# Shaping a helical minibinder against UPF0235 protein DFP90_10810

The starting design is a 92-residue helical minibinder that lays its second helix against UPF0235 protein DFP90_10810, from Alphaproteobacteria. All structures and binding effects here are computed estimates that experiments would have to confirm.

Target sequence: MPVKPVCDGIHLFLRVTPKASANRLRSVELDGAGQARLKIQVTAPPEGGKANAAVIKLLSKALGIGKTSLRVVSGQTDRHKMLHIAGEPAEREKLIRDLLRENHV

Starting binder: SEEEKRKIMREMRRILRRVWRVLKKYSKKIPENPAVYLQFETWLLAFEIDVARVGERAGKYSVKELRKKLKTVKKDASKIEKKLLEAIRKNQ

Here is the predicted structure of the unmutated complex.
Amino acid sequence: MPVKPVCDGIHLFLRVTPKASANRLRSVELDGAGQARLKIQVTAPPEGGKANAAVIKLLSKALGIGKTSLRVVSGQTDRHKMLHIAGEPAEREKLIRDLLRENHV
Amino acid sequence: SEEEKRKIMREMRRILRRVWRVLKKYSKKIPENPAVYLQFETWLLAFEIDVARVGERAGKYSVKELRKKLKTVKKDASKIEKKLLEAIRKNQ
């Protein structure tokens, strides 16, 4: 699971590919440090925070939660990003688990 | 009607421009915490993507559906403005 519970939500670990042909959830893969990451591609370009905004929009829609419940907490300009998802940690983790199952990830 | 749909879309864009102006006006009050500015900027960009998508597809929506989306835009904008004001208070 690319998720870690924290006191006011979860951290979600991503690898983001900008300038792709479609907005899509791809897979869960381990990075070089053994951290599981959800691979996401977005059509938005990387500059000007556009890719980050597209990721928040995609995940907000996919999880059925408000955009302001998601924020980028590290990797603002890096393909490896960490998001904070506000809410009850077990509930948010279940949302991610269900999302991964629905998308065969 | 098509005129009513155009009015709804203009209102959505007006709301987004208003929140951008608020963020810009208060950017000097939160420069000691640039991560807060980037957080709000990212949220606003995500809302701009939503509104642009609604505009692309406006012909496919009924007026009732567009009014529902406008209600969501108003709620989201209000939430961002509220969070921005709180962030400003915490940094004063």
């Amino acid at each position: 699971m690319p998720v870690k519970p924290v006191c006011d939500g979860i951290h979600l670990f991503l690898r983001v590919t900008p300038k792709a042909s479609a907005n899509r959830l791809r897979s869960v893969e381990l990075d070089g440090a053994g951290q599981a990451r959800l691979k996401i591609q977005v059509t938005a370009p990387p500059e000007g925070g556009k890719a980050n905004a597209a990721v928040i929009k995609l995940l907000s829609k996919a999880l059925g939660i408000g955009k302001t419940s998601l924020r980028v907490v590290s990797g603002q300009t890096d393909r490896h990003k960490m998001l904070h998802i506000a809410g009850e940690p077990a509930e948010r983790e279940k949302l991610i688990r269900d999302l991964l199952r629905e998308n065969h990830v | 009607s098509e005129e009513e749909k155009r009015k709804i879309m203009r209102e959505m864009r007006r709301i987004l421009r208003r929140v951008w102006r608020v963020l810009k006006k208060y950017s000097k009050k939160i420069p000691e915490n640039p991560a807060v500015y980037l957080q709000f900027e990212t949220w606003l960009l995500a809302f701009e993507i939503d509104v642009a998508r609604v505009g692309e597809r406006a012909g496919k929506y009924s007026v009732k559906e567009l009014r529902k989306k406008l209600k969501t835009v108003k709620k989201d904008a209000s939430k961002i403005e509220k969070k921005l004001l709180e962030a400003i208070r915490k940094n004063q």

On that helix, the binder's Thr42, Ala46 and Ile49 cover a helical stretch of the target around Asn52, Ala53 and Ala54. Binder Trp43 rests on target Ile56 and Thr68 and hydrogen bonds to the backbone of Lys67 and Leu70, while binder Asp50 forms salt bridges with target Lys57 and Lys67. Each candidate is made from, and compared with, the best design so far, called the template.

## Around the target's Lys67 and Thr68

With serine in place of Ala46 and threonine in place of Asp50, is the candidate a better binder, a worse one or equivalent? A far worse binder, by prediction. Ala46 lies against target Ala53 and Lys67, and Asp50 pairs with the target's lysines, but the candidate has no reliable placement. Losing the charge or adding a hydroxyl at a close contact could each be responsible.

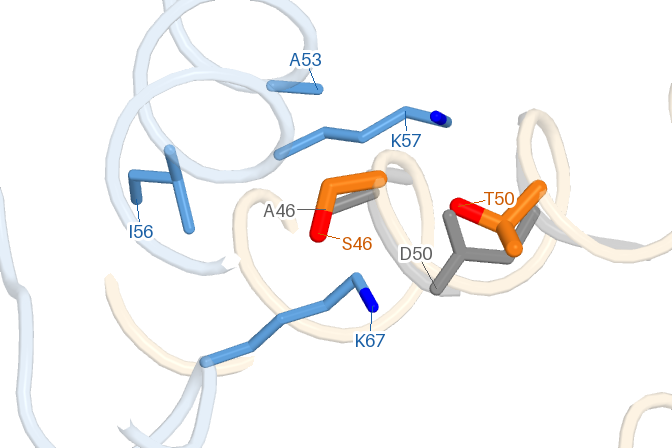
Serine at 46 and threonine at 50, laid onto the earlier pose near target Ala53, Ile56, Lys57 and Lys67, with old side chains gray, new ones orange and target residues blue. The close-ups each come from a single predicted structure, whose polar contacts are dashed; the description keeps to bonds found in a majority of the models.

Do glutamate in place of Phe47 and tyrosine in place of Lys79 leave predicted binding better or worse than the template's? Far worse. In the template, Phe47 leans on target Lys67 and Lys79 grazes Thr68. The candidate finds no trustworthy pose, and the two swaps cannot be judged separately.

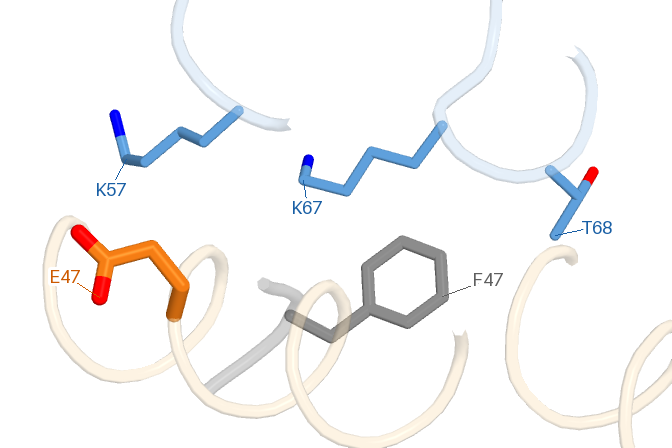
Glutamate at 47, laid onto the earlier pose near target Lys57, Lys67 and Thr68.

Is binding worse or better with aspartate in place of Lys83? Better, as modelled. Lys83, on the third helix, rests against target Thr68, whereas aspartate makes no lasting contact, so no new interaction explains the gain. Trading positive charge for negative may suit this lysine-rich face. The candidate becomes the template.

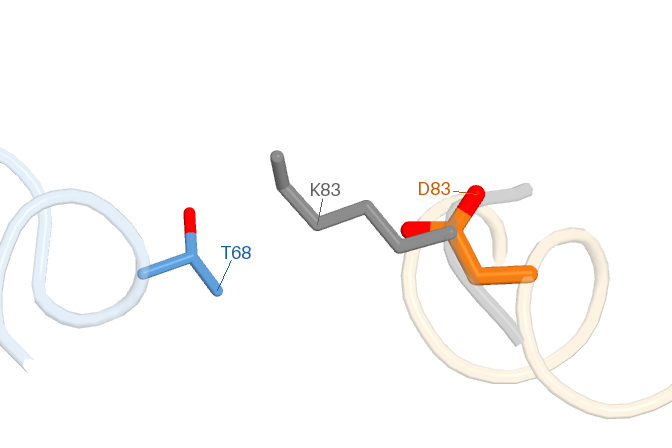
Aspartate in place of Lys83, with target Thr68.

## Along the binder's second helix

How do phenylalanine in place of Glu41 and methionine in place of Ile49 rate: better, worse or equivalent? Far better, in the prediction. Glu41 has no stable contact, and phenylalanine only brushes target Gly48. Ile49 touches target Ala53 and Lys57 in this template, while the longer, flexible methionine also reaches Lys50 and Ala54. Binder Leu45 now settles on Lys50 and Ala53 too. Broader nonpolar coverage plausibly helps, though neither swap can claim the gain alone. Both are carried forward.

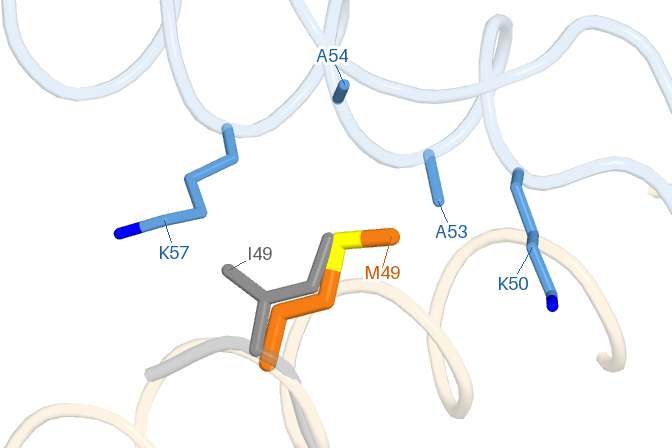
Methionine in place of Ile49, with target Lys50, Ala53, Ala54 and Lys57.

Does tyrosine in place of Trp43 leave binding better or worse than the template's? Neither; predicted binding looks about equal. Tyrosine keeps target Ile56 and Thr68 and adds packing against Lys67 and Leu70. It retains the hydrogen bond to Leu70's backbone but drops the one to Lys67's. Elsewhere, binder Ala46 reaches target Lys57 and Asp83 hydrogen bonds to Thr68, while Leu45 loses Lys50. These changes appear to cancel, and tryptophan stays.

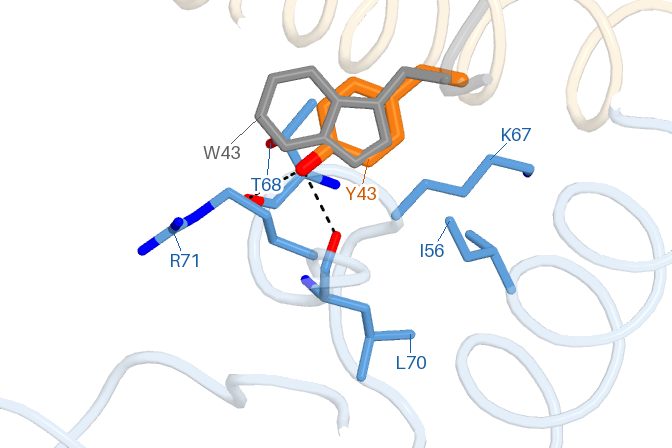
Tyrosine in place of Trp43, with target Ile56, Lys67, Thr68, Leu70 and Arg71.

Is binding worse or better with valine in place of Ala46? It is predicted to be far worse. Valine keeps target Ala53 and Lys67 and adds Ile56 and Lys57, but its neighbours pay: binder Trp43 loses Ile56, and Leu45 and Met49 both lose Lys50. The branched side chain probably props the helix away from the target.

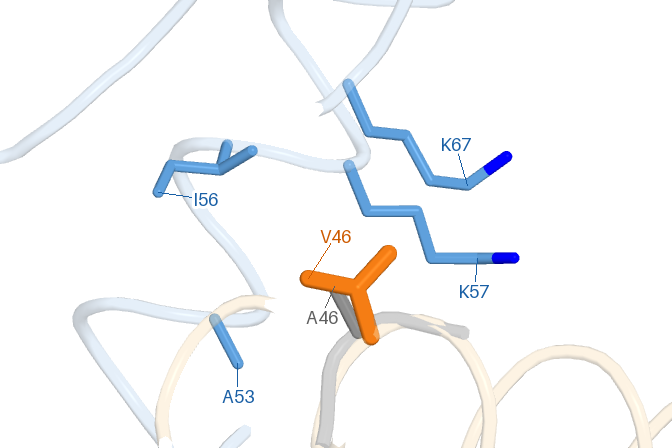
Valine in place of Ala46, with target Ala53, Ile56, Lys57 and Lys67.

Would phenylalanine in place of Leu45 make a better, worse or equivalent binder? A far worse one, as computed. Leucine fits against target Lys50 and Ala53, whereas the ring gives up Lys50 and only skims Ala53. Both side chains are nonpolar, so shape seems to be the issue.

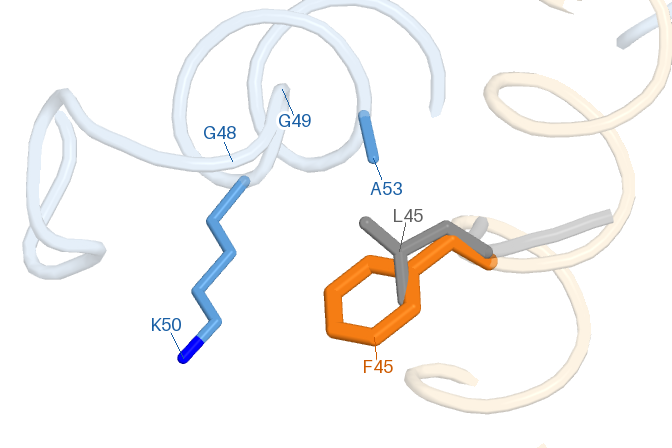
Phenylalanine in place of Leu45, with target Gly48, Gly49, Lys50 and Ala53.

Does tryptophan in place of Ala46 strengthen or weaken binding relative to the template? It weakens predicted binding greatly, and no dependable pose emerges. Together with the valine result, this suggests that the space against target Ala53 and Lys67 holds little more than a methyl group.

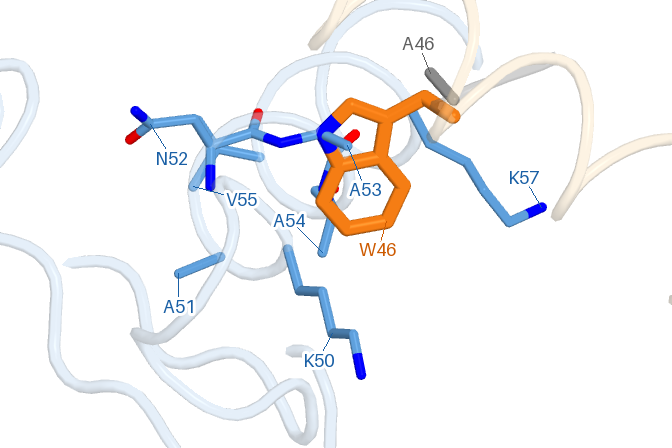
Tryptophan at 46, laid onto the earlier pose near target Lys50, Asn52, Ala53, Ala54 and Lys57.

## Between the target's Lys67 and Arg71

Is binding worse or better with alanine in place of Gln39? Far worse, by prediction. Glutamine lies beside Arg71 on a target strand, and with alanine the binder's position becomes uncertain. The short side chain may leave this edge unsupported, although so modest a contact does not fully explain the loss.

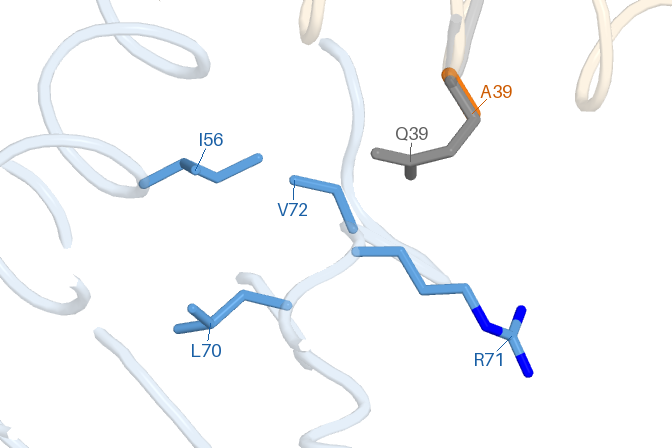
Alanine at 39, laid onto the earlier pose near target Ile56, Leu70, Arg71 and Val72.

With leucine in place of Phe47, is the candidate better, worse or equivalent? A better binder, as modelled. In this template phenylalanine only grazes target Lys67, and leucine does the same. The difference appears on the third helix, where binder Asp76 gains a salt bridge with Lys67. The smaller side chain may give those charges room to meet. This candidate becomes the template.

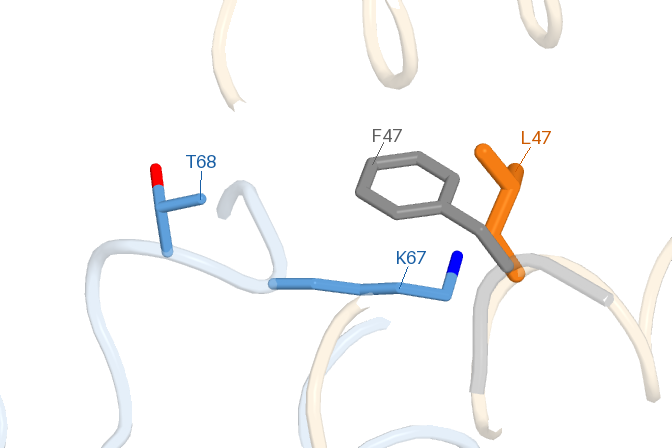
Leucine in place of Phe47, with target Lys67 and Thr68.

Does serine in place of Lys79 leave binding better or worse than the template's? Far worse, in the prediction. Lys79 now rests against target Thr68, and the serine candidate cannot be placed with confidence. Serine probably lacks the reach to replace that contact. The earlier candidate with tyrosine here also fared badly, so something more specific to lysine than its size may matter.

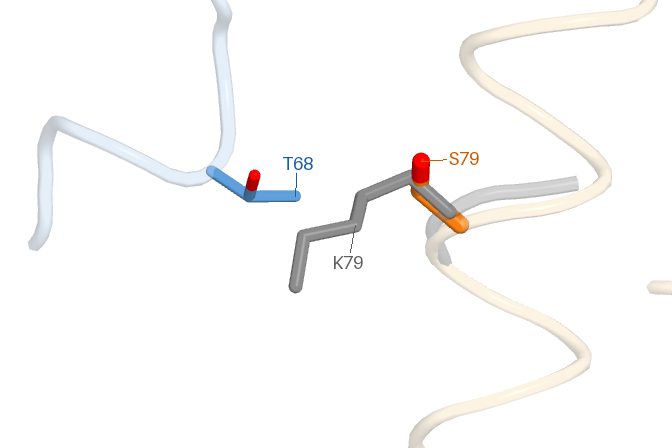
Serine at 79, laid onto the earlier pose near target Thr68.

## The near end of the second helix and its surroundings

Is binding worse or better with methionine in place of Gln39? Computed binding is far worse. Glutamine touches target Arg71 only lightly, yet the candidate has no convincing pose. Methionine offers similar length without the amide, which alanine also lacks, so the polar tip may be what counts.

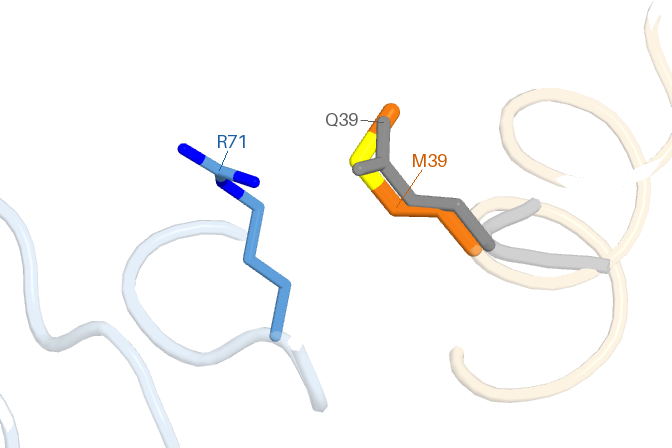
Methionine at 39, laid onto the earlier pose near target Arg71.

Is leucine in place of Phe40 an improvement, a setback or equivalent? A predicted setback, though milder than the others. Neither side chain keeps contact with the target, so the interface offers no explanation. The ring may help support the binder's own fold.

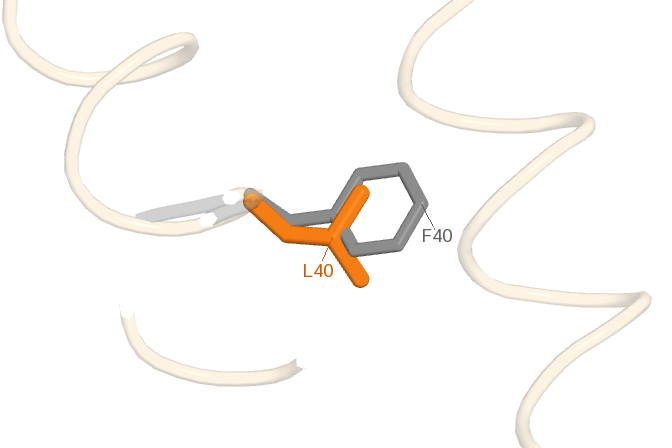
Leucine in place of Phe40, with no target residue close enough to be drawn.

Do leucine in place of Tyr26 and methionine in place of Gln39 leave binding better or worse than the template's? Far worse, as modelled, with no reliable placement. Tyr26, on the first helix, has no regular contact with the target, and Gln39 brushes Arg71. Methionine alone already produces such a loss, so the effect of leucine is unknown.

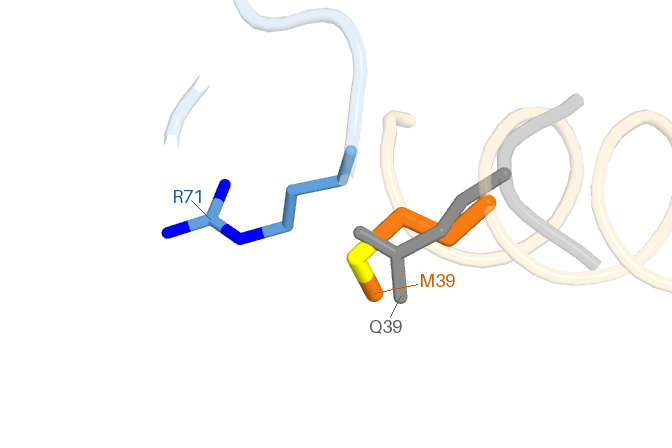
Methionine at 39 in the candidate also changed at 26, laid onto the earlier pose near target Arg71.

Is binding worse or better with methionine in place of Gln39 and isoleucine in place of Thr42? Far worse, by prediction, and the pose is again uncertain. Thr42 sits against target Asn52 and Ala53, where isoleucine would add bulk and remove a hydroxyl. With the amide beside target Arg71 also gone, any separate cost at 42 is masked.

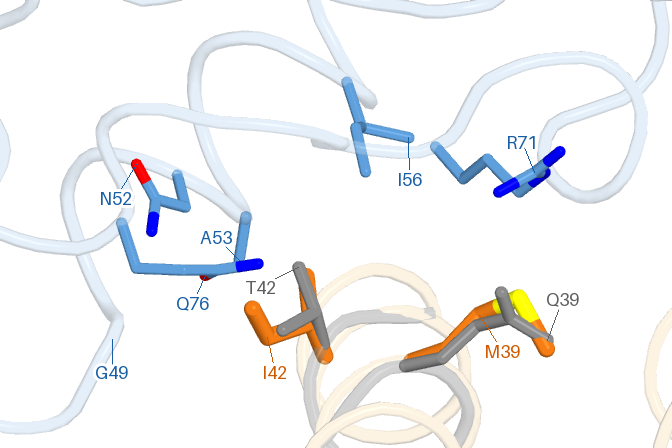
Isoleucine at 42 and methionine at 39, laid onto the earlier pose near target Asn52, Ala53, Ile56 and Arg71.

Do valine in place of Leu38 and aspartate in place of Ala46 give a better, worse or equivalent binder? A far worse one, as computed, with no settled pose. Leu38 reaches Gln76 in a target loop, which valine may be too short to do. Aspartate brings bulk and charge into the tight space by target Ala53 and Lys67. That fits the other results at 46, but either swap could contribute.

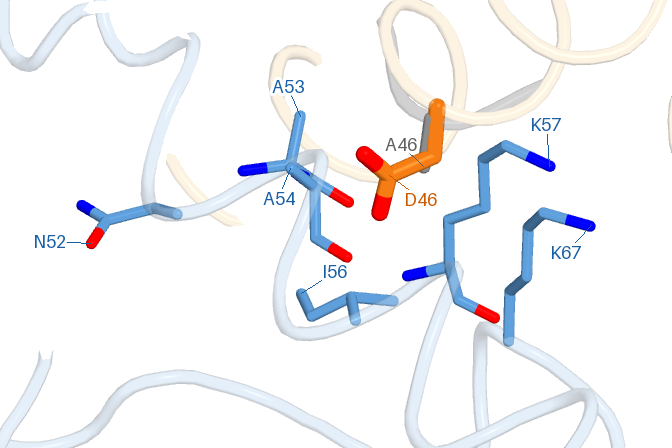
Aspartate at 46, laid onto the earlier pose near target Asn52, Ala53, Ile56, Lys57 and Lys67.

## What the target wants from a binder

The best design carries Phe41, Leu47, Met49 and Asp83. It is predicted to bind far better than the start, with a confidently modelled interface.

Best binder: SEEEKRKIMREMRRILRRVWRVLKKYSKKIPENPAVYLQFFTWLLALEMDVARVGERAGKYSVKELRKKLKTVKKDASKIEKDLLEAIRKNQ

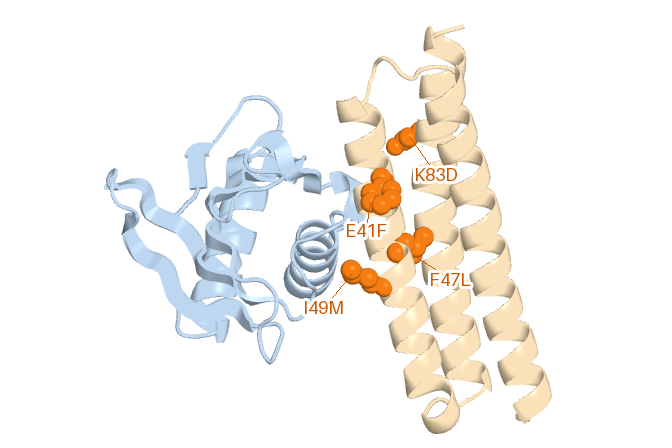
The whole final complex, with the target pale blue, the binder pale orange and side chains that differ from the start as orange spheres.

The predictions favor a helix lying close against the target's Ala53, with alanine at binder position 46, leucine at 45 and Thr42 alongside. Methionine at 49 extends that nonpolar cover and is favored in combination with phenylalanine at 41. Position 43 suits an aromatic side chain that can hydrogen bond to the target's backbone, with tryptophan and tyrosine about equal.

Around this centre, the favored design meets target Lys57 and Lys67 with binder Asp50, and Lys67 also with Asp76, helped perhaps by leucine at 47. It has aspartate at 83, Lys79 against target Thr68 and Leu38 against target Gln76.

The predictions argue against enlarging Ala46, putting phenylalanine at 45 or shortening Lys79 to serine. They also favor keeping Gln39 and Phe40, which matter despite little or no contact with the target.